Tuning a minibinder against a colicin/pyocin immunity protein

The starting design is a helical minibinder of 82 residues that sits with its first and fourth helices against a colicin/pyocin immunity protein from Streptomycetaceae.

Target sequence: MSAGEMSRAEAVVLVQRITDADYASDDEVDGWLEGLGRALACPSGQVRDLIFWPPEGERSADEVVDQALAHRPVAL

Starting design: SLSEEERIEQAFERTQEKLARVKRLFAEVYGEEKGERAHAVILSSGRLQEKIRELAERLVREGKPTTLEHLNQLFRDALAEQ

Co-folded model of the target and the binder:
Amino acid sequence: MSAGEMSRAEAVVLVQRITDADYASDDEVDGWLEGLGRALACPSGQVRDLIFWPPEGERSADEVVDQALAHRPVAL
Amino acid sequence: SLSEEERIEQAFERTQEKLARVKRLFAEVYGEEKGERAHAVILSSGRLQEKIRELAERLVREGKPTTLEHLNQLFRDALAEQ
């Protein structure tokens, strides 16, 4: 039973797979969304919504990951 | 090598497969009843099937895959037909 932190690059790959509808089952995509939620400190439902309902139109997987991370305020 | 027409047919078929794959996620957004109905409308509507073919033609010419955004638009179009 392995556990490891998902890198940003791995998160981008998973977002791209979901964006391309490149998964075999509901269980597979649910697992990917849960993993993304943990890695990005973003609820998996929110990650799903960013992929399905991009507020600014089509975006790259990198931009989706960046937007999920942008819910963390940056101190000035 | 595949002709353009053959690539369009493959893209059309792949889009139909992707619609089936994403149905559950659409149902989570739209509600189960609307999600199931919209998918059934997509499968049975000649107009929406022609839109899928037009999309497949465009994506082949652009060298791009069908994405969730394309599928979601088809889903929204189907909900509008009710």

Along helix 1, the binder's K18 and R21 reach a target loop running from D20 to Y23, and its R24 and E28 face charged residues on the target's helices. Binder L25, F26, V29 and Y30 cover a patch around target F52 and W53. Helix 4 meets the same patch and also touches target T19 and E58.

All structures and binding effects here are computed, not measured. Each round applies one or more changes to the current lead, the best design so far, and compares the variant with it.

Round 1 combines K18A and Y30F. Binder K18 hydrogen-bonds to the backbone of target D20 and rests against target A21, while binder Y30 lies on target W53. With both changes introduced, predicted affinity falls sharply, and the variant has no reliable placement on the target. Losing the lysine's hydrogen bond is a plausible cause, but the missing tyrosine hydroxyl could also matter.

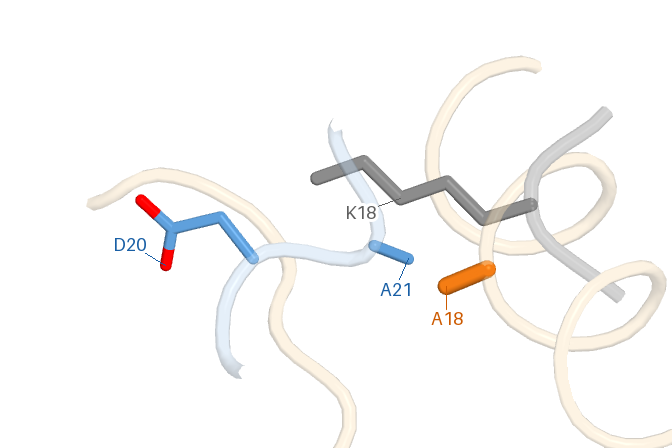
K18A overlaid on the earlier design's pose near target D20 and A21, with the old side chain gray, the new one orange and target residues blue. Throughout, dashed lines are the polar contacts of just the one model drawn; some don't hold up in repeat predictions, and the text doesn't count them.

Round 2 makes V22D, at a binder valine that only grazes target A21 and Y23. The change seems to hurt predicted binding badly, leaving the binder's position uncertain. Aspartate probably pays heavily for bringing a charge into a sheltered spot where water cannot easily reach it.

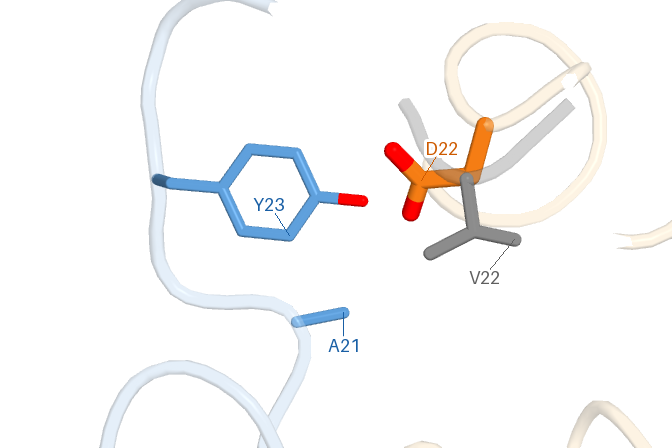
V22D overlaid on the earlier pose, beside target A21 and Y23.

Round 3 tries K18R, replacing the lysine that meets target D20 and A21 with another positive residue. The computed effect on binding is strongly unfavorable, and no dependable complex emerges. Charge alone appears insufficient: arginine's broad, flat tip may not fit where lysine's compact amine meets the backbone.

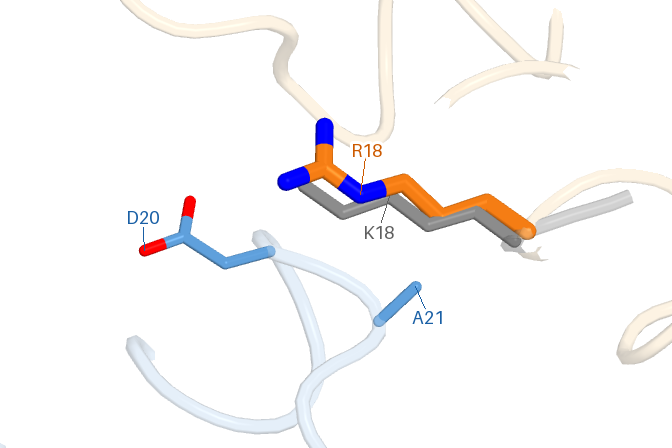
K18R overlaid on the earlier pose, beside target D20 and A21.

Round 4 is R21V. Binder R21 hydrogen-bonds to the backbone of target A21 and lies against target Y23, to which its own backbone also bonds. It would seem that valine leaves predicted affinity far lower. The bound arrangement is uncertain, but a short, nonpolar side chain could not supply arginine's hydrogen bond to the loop.

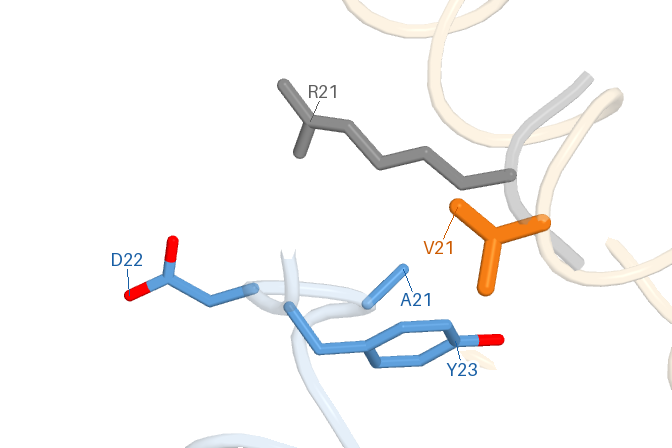
R21V overlaid on the earlier pose, with target A21, D22 and Y23.

Round 5 puts a ring in place of the same arginine beside target A21 and Y23, with R21F. Relative to the current lead, this greatly reduces modelled binding, and the binder cannot be placed reliably. Phenylalanine offers plenty of surface but no side-chain hydrogen-bond donor, which suggests that bulk cannot replace the polar contact.

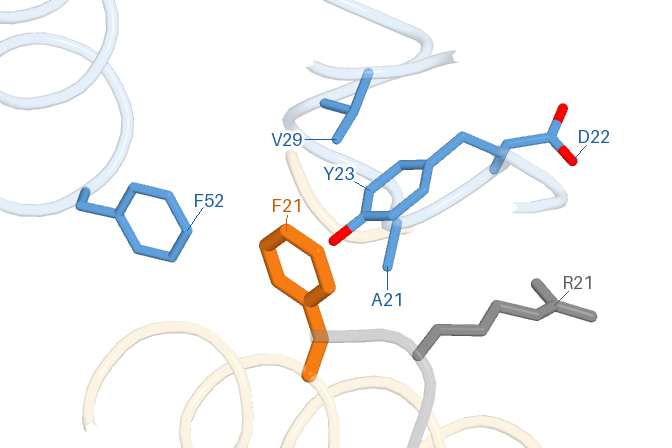
R21F overlaid on the earlier pose, with target A21, D22, Y23, V29 and F52.

Round 6 makes R24Y, where the binder's arginine forms salt bridges with target D26 and D30. With tyrosine introduced, expected affinity drops steeply, and there is no trustworthy pose to inspect. A neutral ring is probably a poor substitute for a positive charge facing these acids.

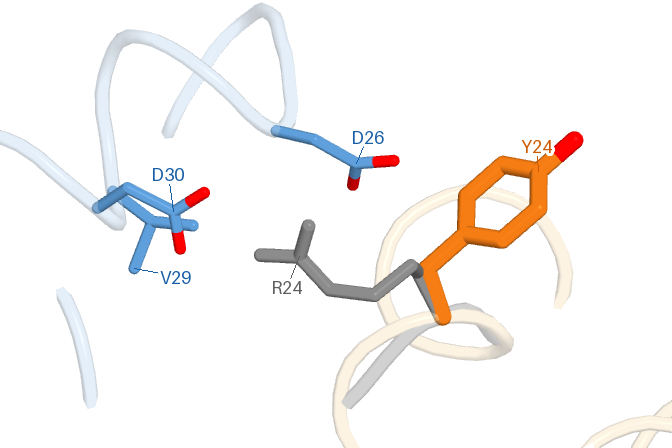
R24Y overlaid on the earlier pose, with target D26, V29 and D30.

Round 7, F26Y, adds a hydroxyl to the binder ring that leans on target F52. The change seems to hurt predicted binding. The hydroxyl may be awkward in nonpolar surroundings, though the pose is too uncertain to confirm that. The starting design remains the current lead.

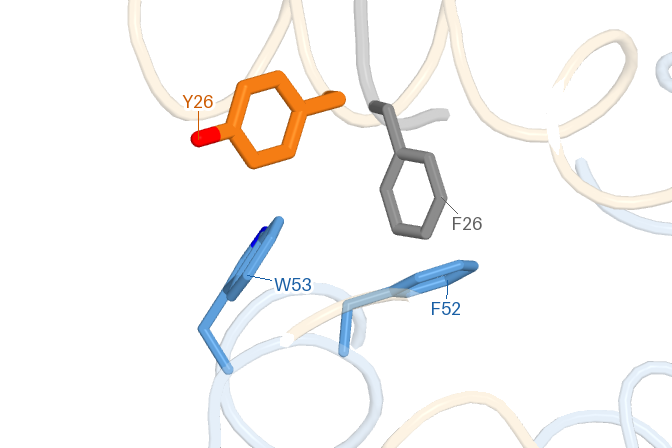
F26Y with target F52 and W53.

Round 8 moves to helix 4 with E69R. Binder E69 sits against target E58, putting negative charges close together. The computed effect on binding is favorable, and E69R joins the current lead. In this model the arginine only brushes target E58, and binder N72 loses its hydrogen bond to the backbone of target F52. Relief of charge repulsion is the likeliest source of the gain.

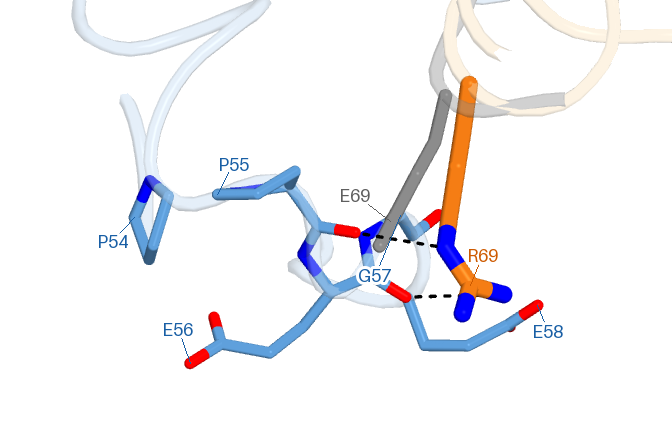
E69R with the target stretch from P54 to E58.

Round 9 tries R21Q. In the current lead, binder R21 hydrogen-bonds to the backbones of target A21 and Y23 and still lies against that tyrosine. Glutamine appears to leave predicted affinity much lower, with no settled pose. It can donate hydrogen bonds but is shorter and neutral, so the site seems to need arginine's combination of reach, charge and donors.

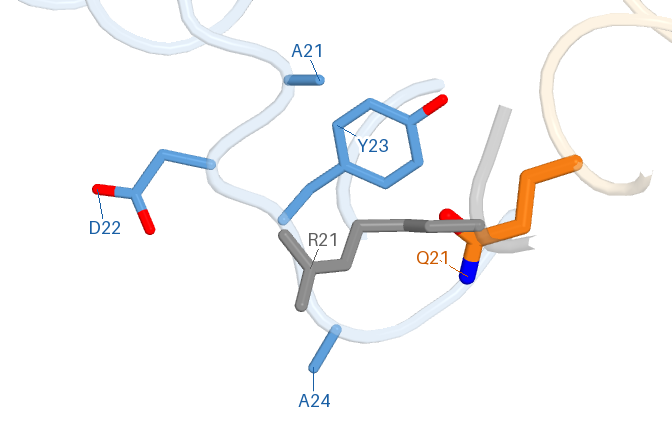
R21Q with target A21, D22, Y23 and A24.

Round 10 is K18V. The lysine now has a salt bridge to target D22 as well as its contacts with target D20 and A21. The variant sharply reduces modelled binding and yields no convincing complex. Valine can make neither polar interaction, and together with K18R this points to a need for lysine's particular shape and charge.

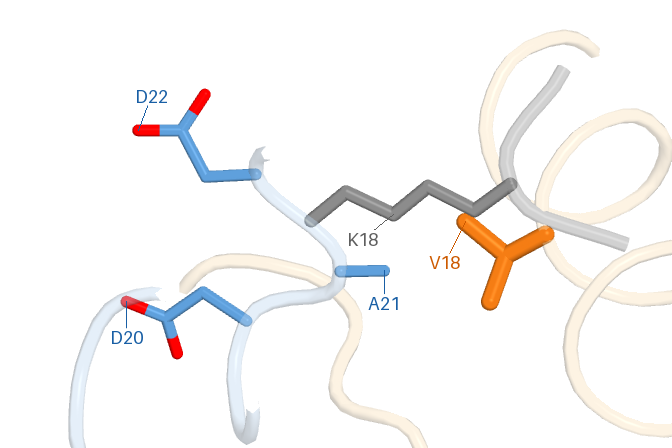
K18V with target D20, A21 and D22.

Round 11 pairs R24Y with P65R. Binder R24 currently rests on target D26 and forms a salt bridge with target D30, while P65, in a binder loop, scarcely reaches target D20. With the pair introduced, predicted affinity falls, so neither is kept. The tyrosine touches target D26 and hydrogen-bonds to target D30, and the new arginine forms a salt bridge with target D20. These contacts probably fail to repay the lost charge at binder position 24. The drop is milder than in round 6, but P65R cannot be credited, since E69R is now present too.

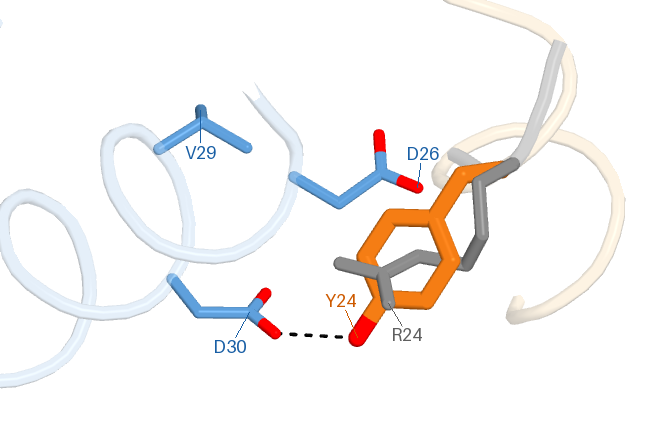
R24Y with target D26, V29 and D30.

Round 12 makes L25F, at a leucine that lies against target R48 and F52 in the current lead. The change seems to help predicted binding greatly and is carried forward. Phenylalanine keeps those contacts and also reaches target V29, probably filling a hollow more completely.

The surrounding interface shifts as well. Binder F26 moves from target F52 to W53, and binder L68 from target I18 to I51. Binder N72 regains its hydrogen bond to the backbone of target F52, and binder E28 no longer sits close to the like charge of target D30. Some of the benefit may come from this resettling.

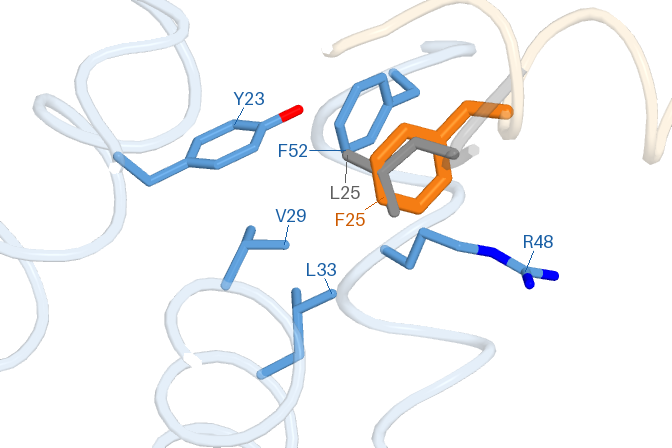
L25F with target Y23, V29, L33, R48 and F52.

Round 13 tries V22F, where the valine lightly touches target A21, Y23 and F52. The computed effect on binding is strongly unfavorable. The new ring does contact target F52, but binder R21 loses its hydrogen bonds to target A21 and Y23. The added bulk seems to pry the neighboring arginine away from the loop.

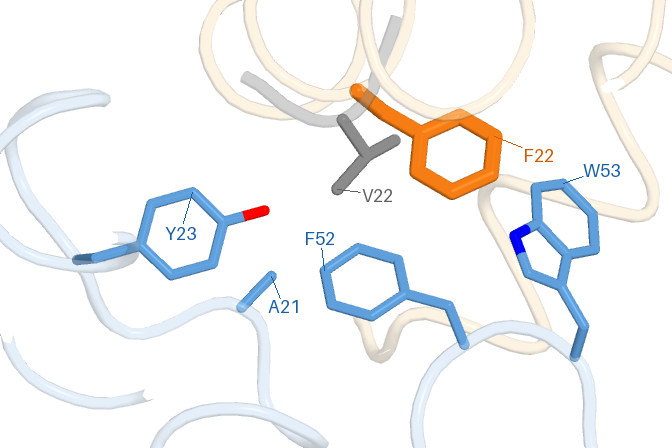
V22F with target A21, Y23, F52 and W53.

Round 14 is L68V. Binder L68 touches target T19, I51 and F52, and shares a backbone-to-backbone hydrogen bond with that threonine. It would seem that valine leaves predicted affinity higher, and it enters the current lead. The backbone bond and the contacts with target T19 and F52 survive, while the one with I51 goes. Binder V22 now settles against target F52, so the smaller side chain may let the binder seat more snugly.

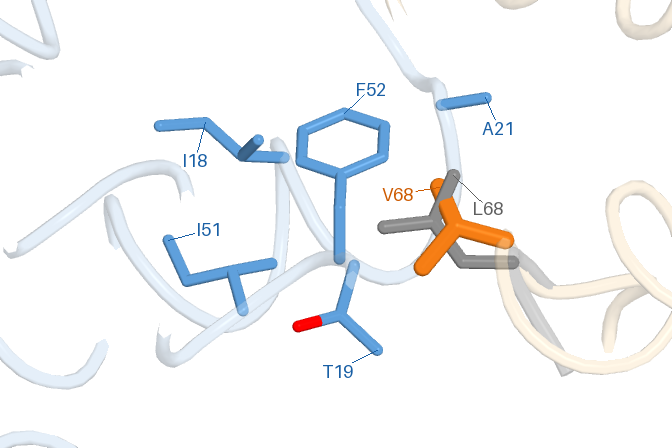
L68V with target I18, T19, A21, I51 and F52.

Round 15 combines F26W and V29R, at binder positions that both lean on target W53. The pair improves modelled binding over the current lead, and both are kept. The new residues touch the same tryptophan, so the contacts alone do not explain the gain. A broader ring, or an arginine lying along an aromatic face, could each help, but their contributions cannot be separated here.

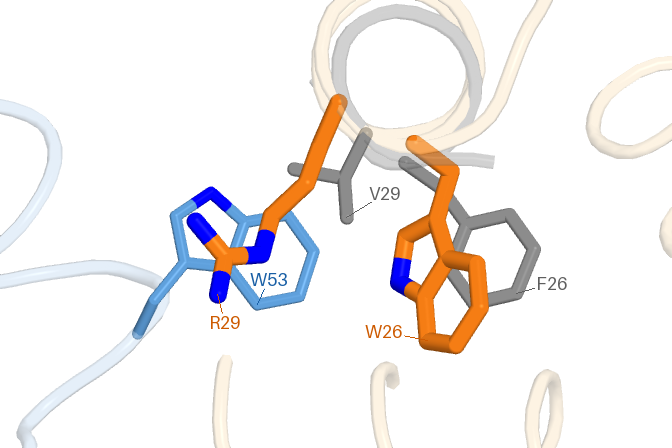
F26W and V29R with target W53.

Round 16 makes V22I and R69I. Binder V22 rests against target F52, and binder R69 by now lies along target E58 and forms a salt bridge with it. With these changes introduced, expected affinity falls steeply and the pose becomes unreliable, so neither is kept. Crowding at position 22 would fit the V22F result, but the loss of the salt bridge could also be responsible.

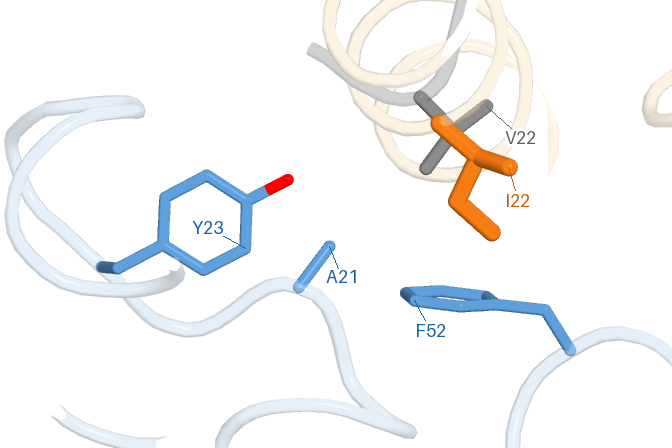
V22I with target A21, Y23 and F52.

The best design overall is the round 15 variant, carrying L25F, F26W, V29R, L68V and E69R. Its interface is modelled with confidence, and its predicted binding is far better than that of the start.

Final design: SLSEEERIEQAFERTQEKLARVKRFWAERYGEEKGERAHAVILSSGRLQEKIRELAERLVREGKPTTVRHLNQLFRDALAEQ

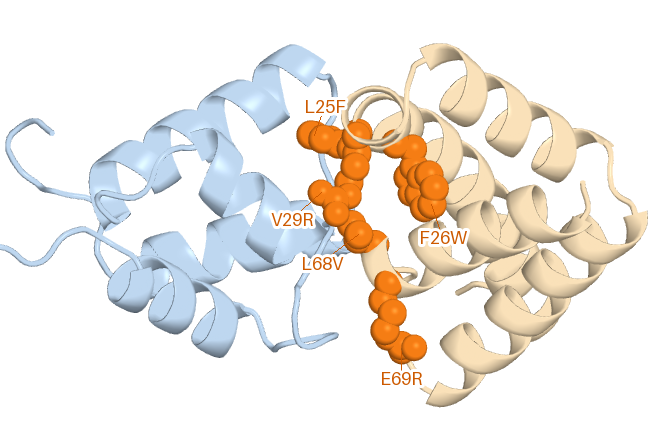
The whole final complex, with the target pale blue, the binder pale orange and the side chains that differ from the start as orange spheres.

Against this target, the predictions favor a binder that sets specific positive side chains on the acidic surface. That means lysine at binder position 18 for the backbone of target D20 and the charge of D22, arginine at 21 for the backbones of target A21 and Y23, and arginine at 24 for target D26 and D30. Opposite target E58, they prefer arginine to glutamate at binder position 69.

Around target F52 and W53, they favor carefully sized packing. Phenylalanine at binder position 25 fits among target V29, L33, R48 and F52. Small valines at binder positions 22 and 68 sit against target F52, with the backbone of 68 bonded to target T19. Binder W26 and R29, favored as a pair, join Y30 and N72 around target W53. The things to avoid, by these predictions, are replacing binder K18, R21 or R24, putting an acid or a large ring at position 22, using tyrosine at 26, and facing the target's acidic residues with negative charge.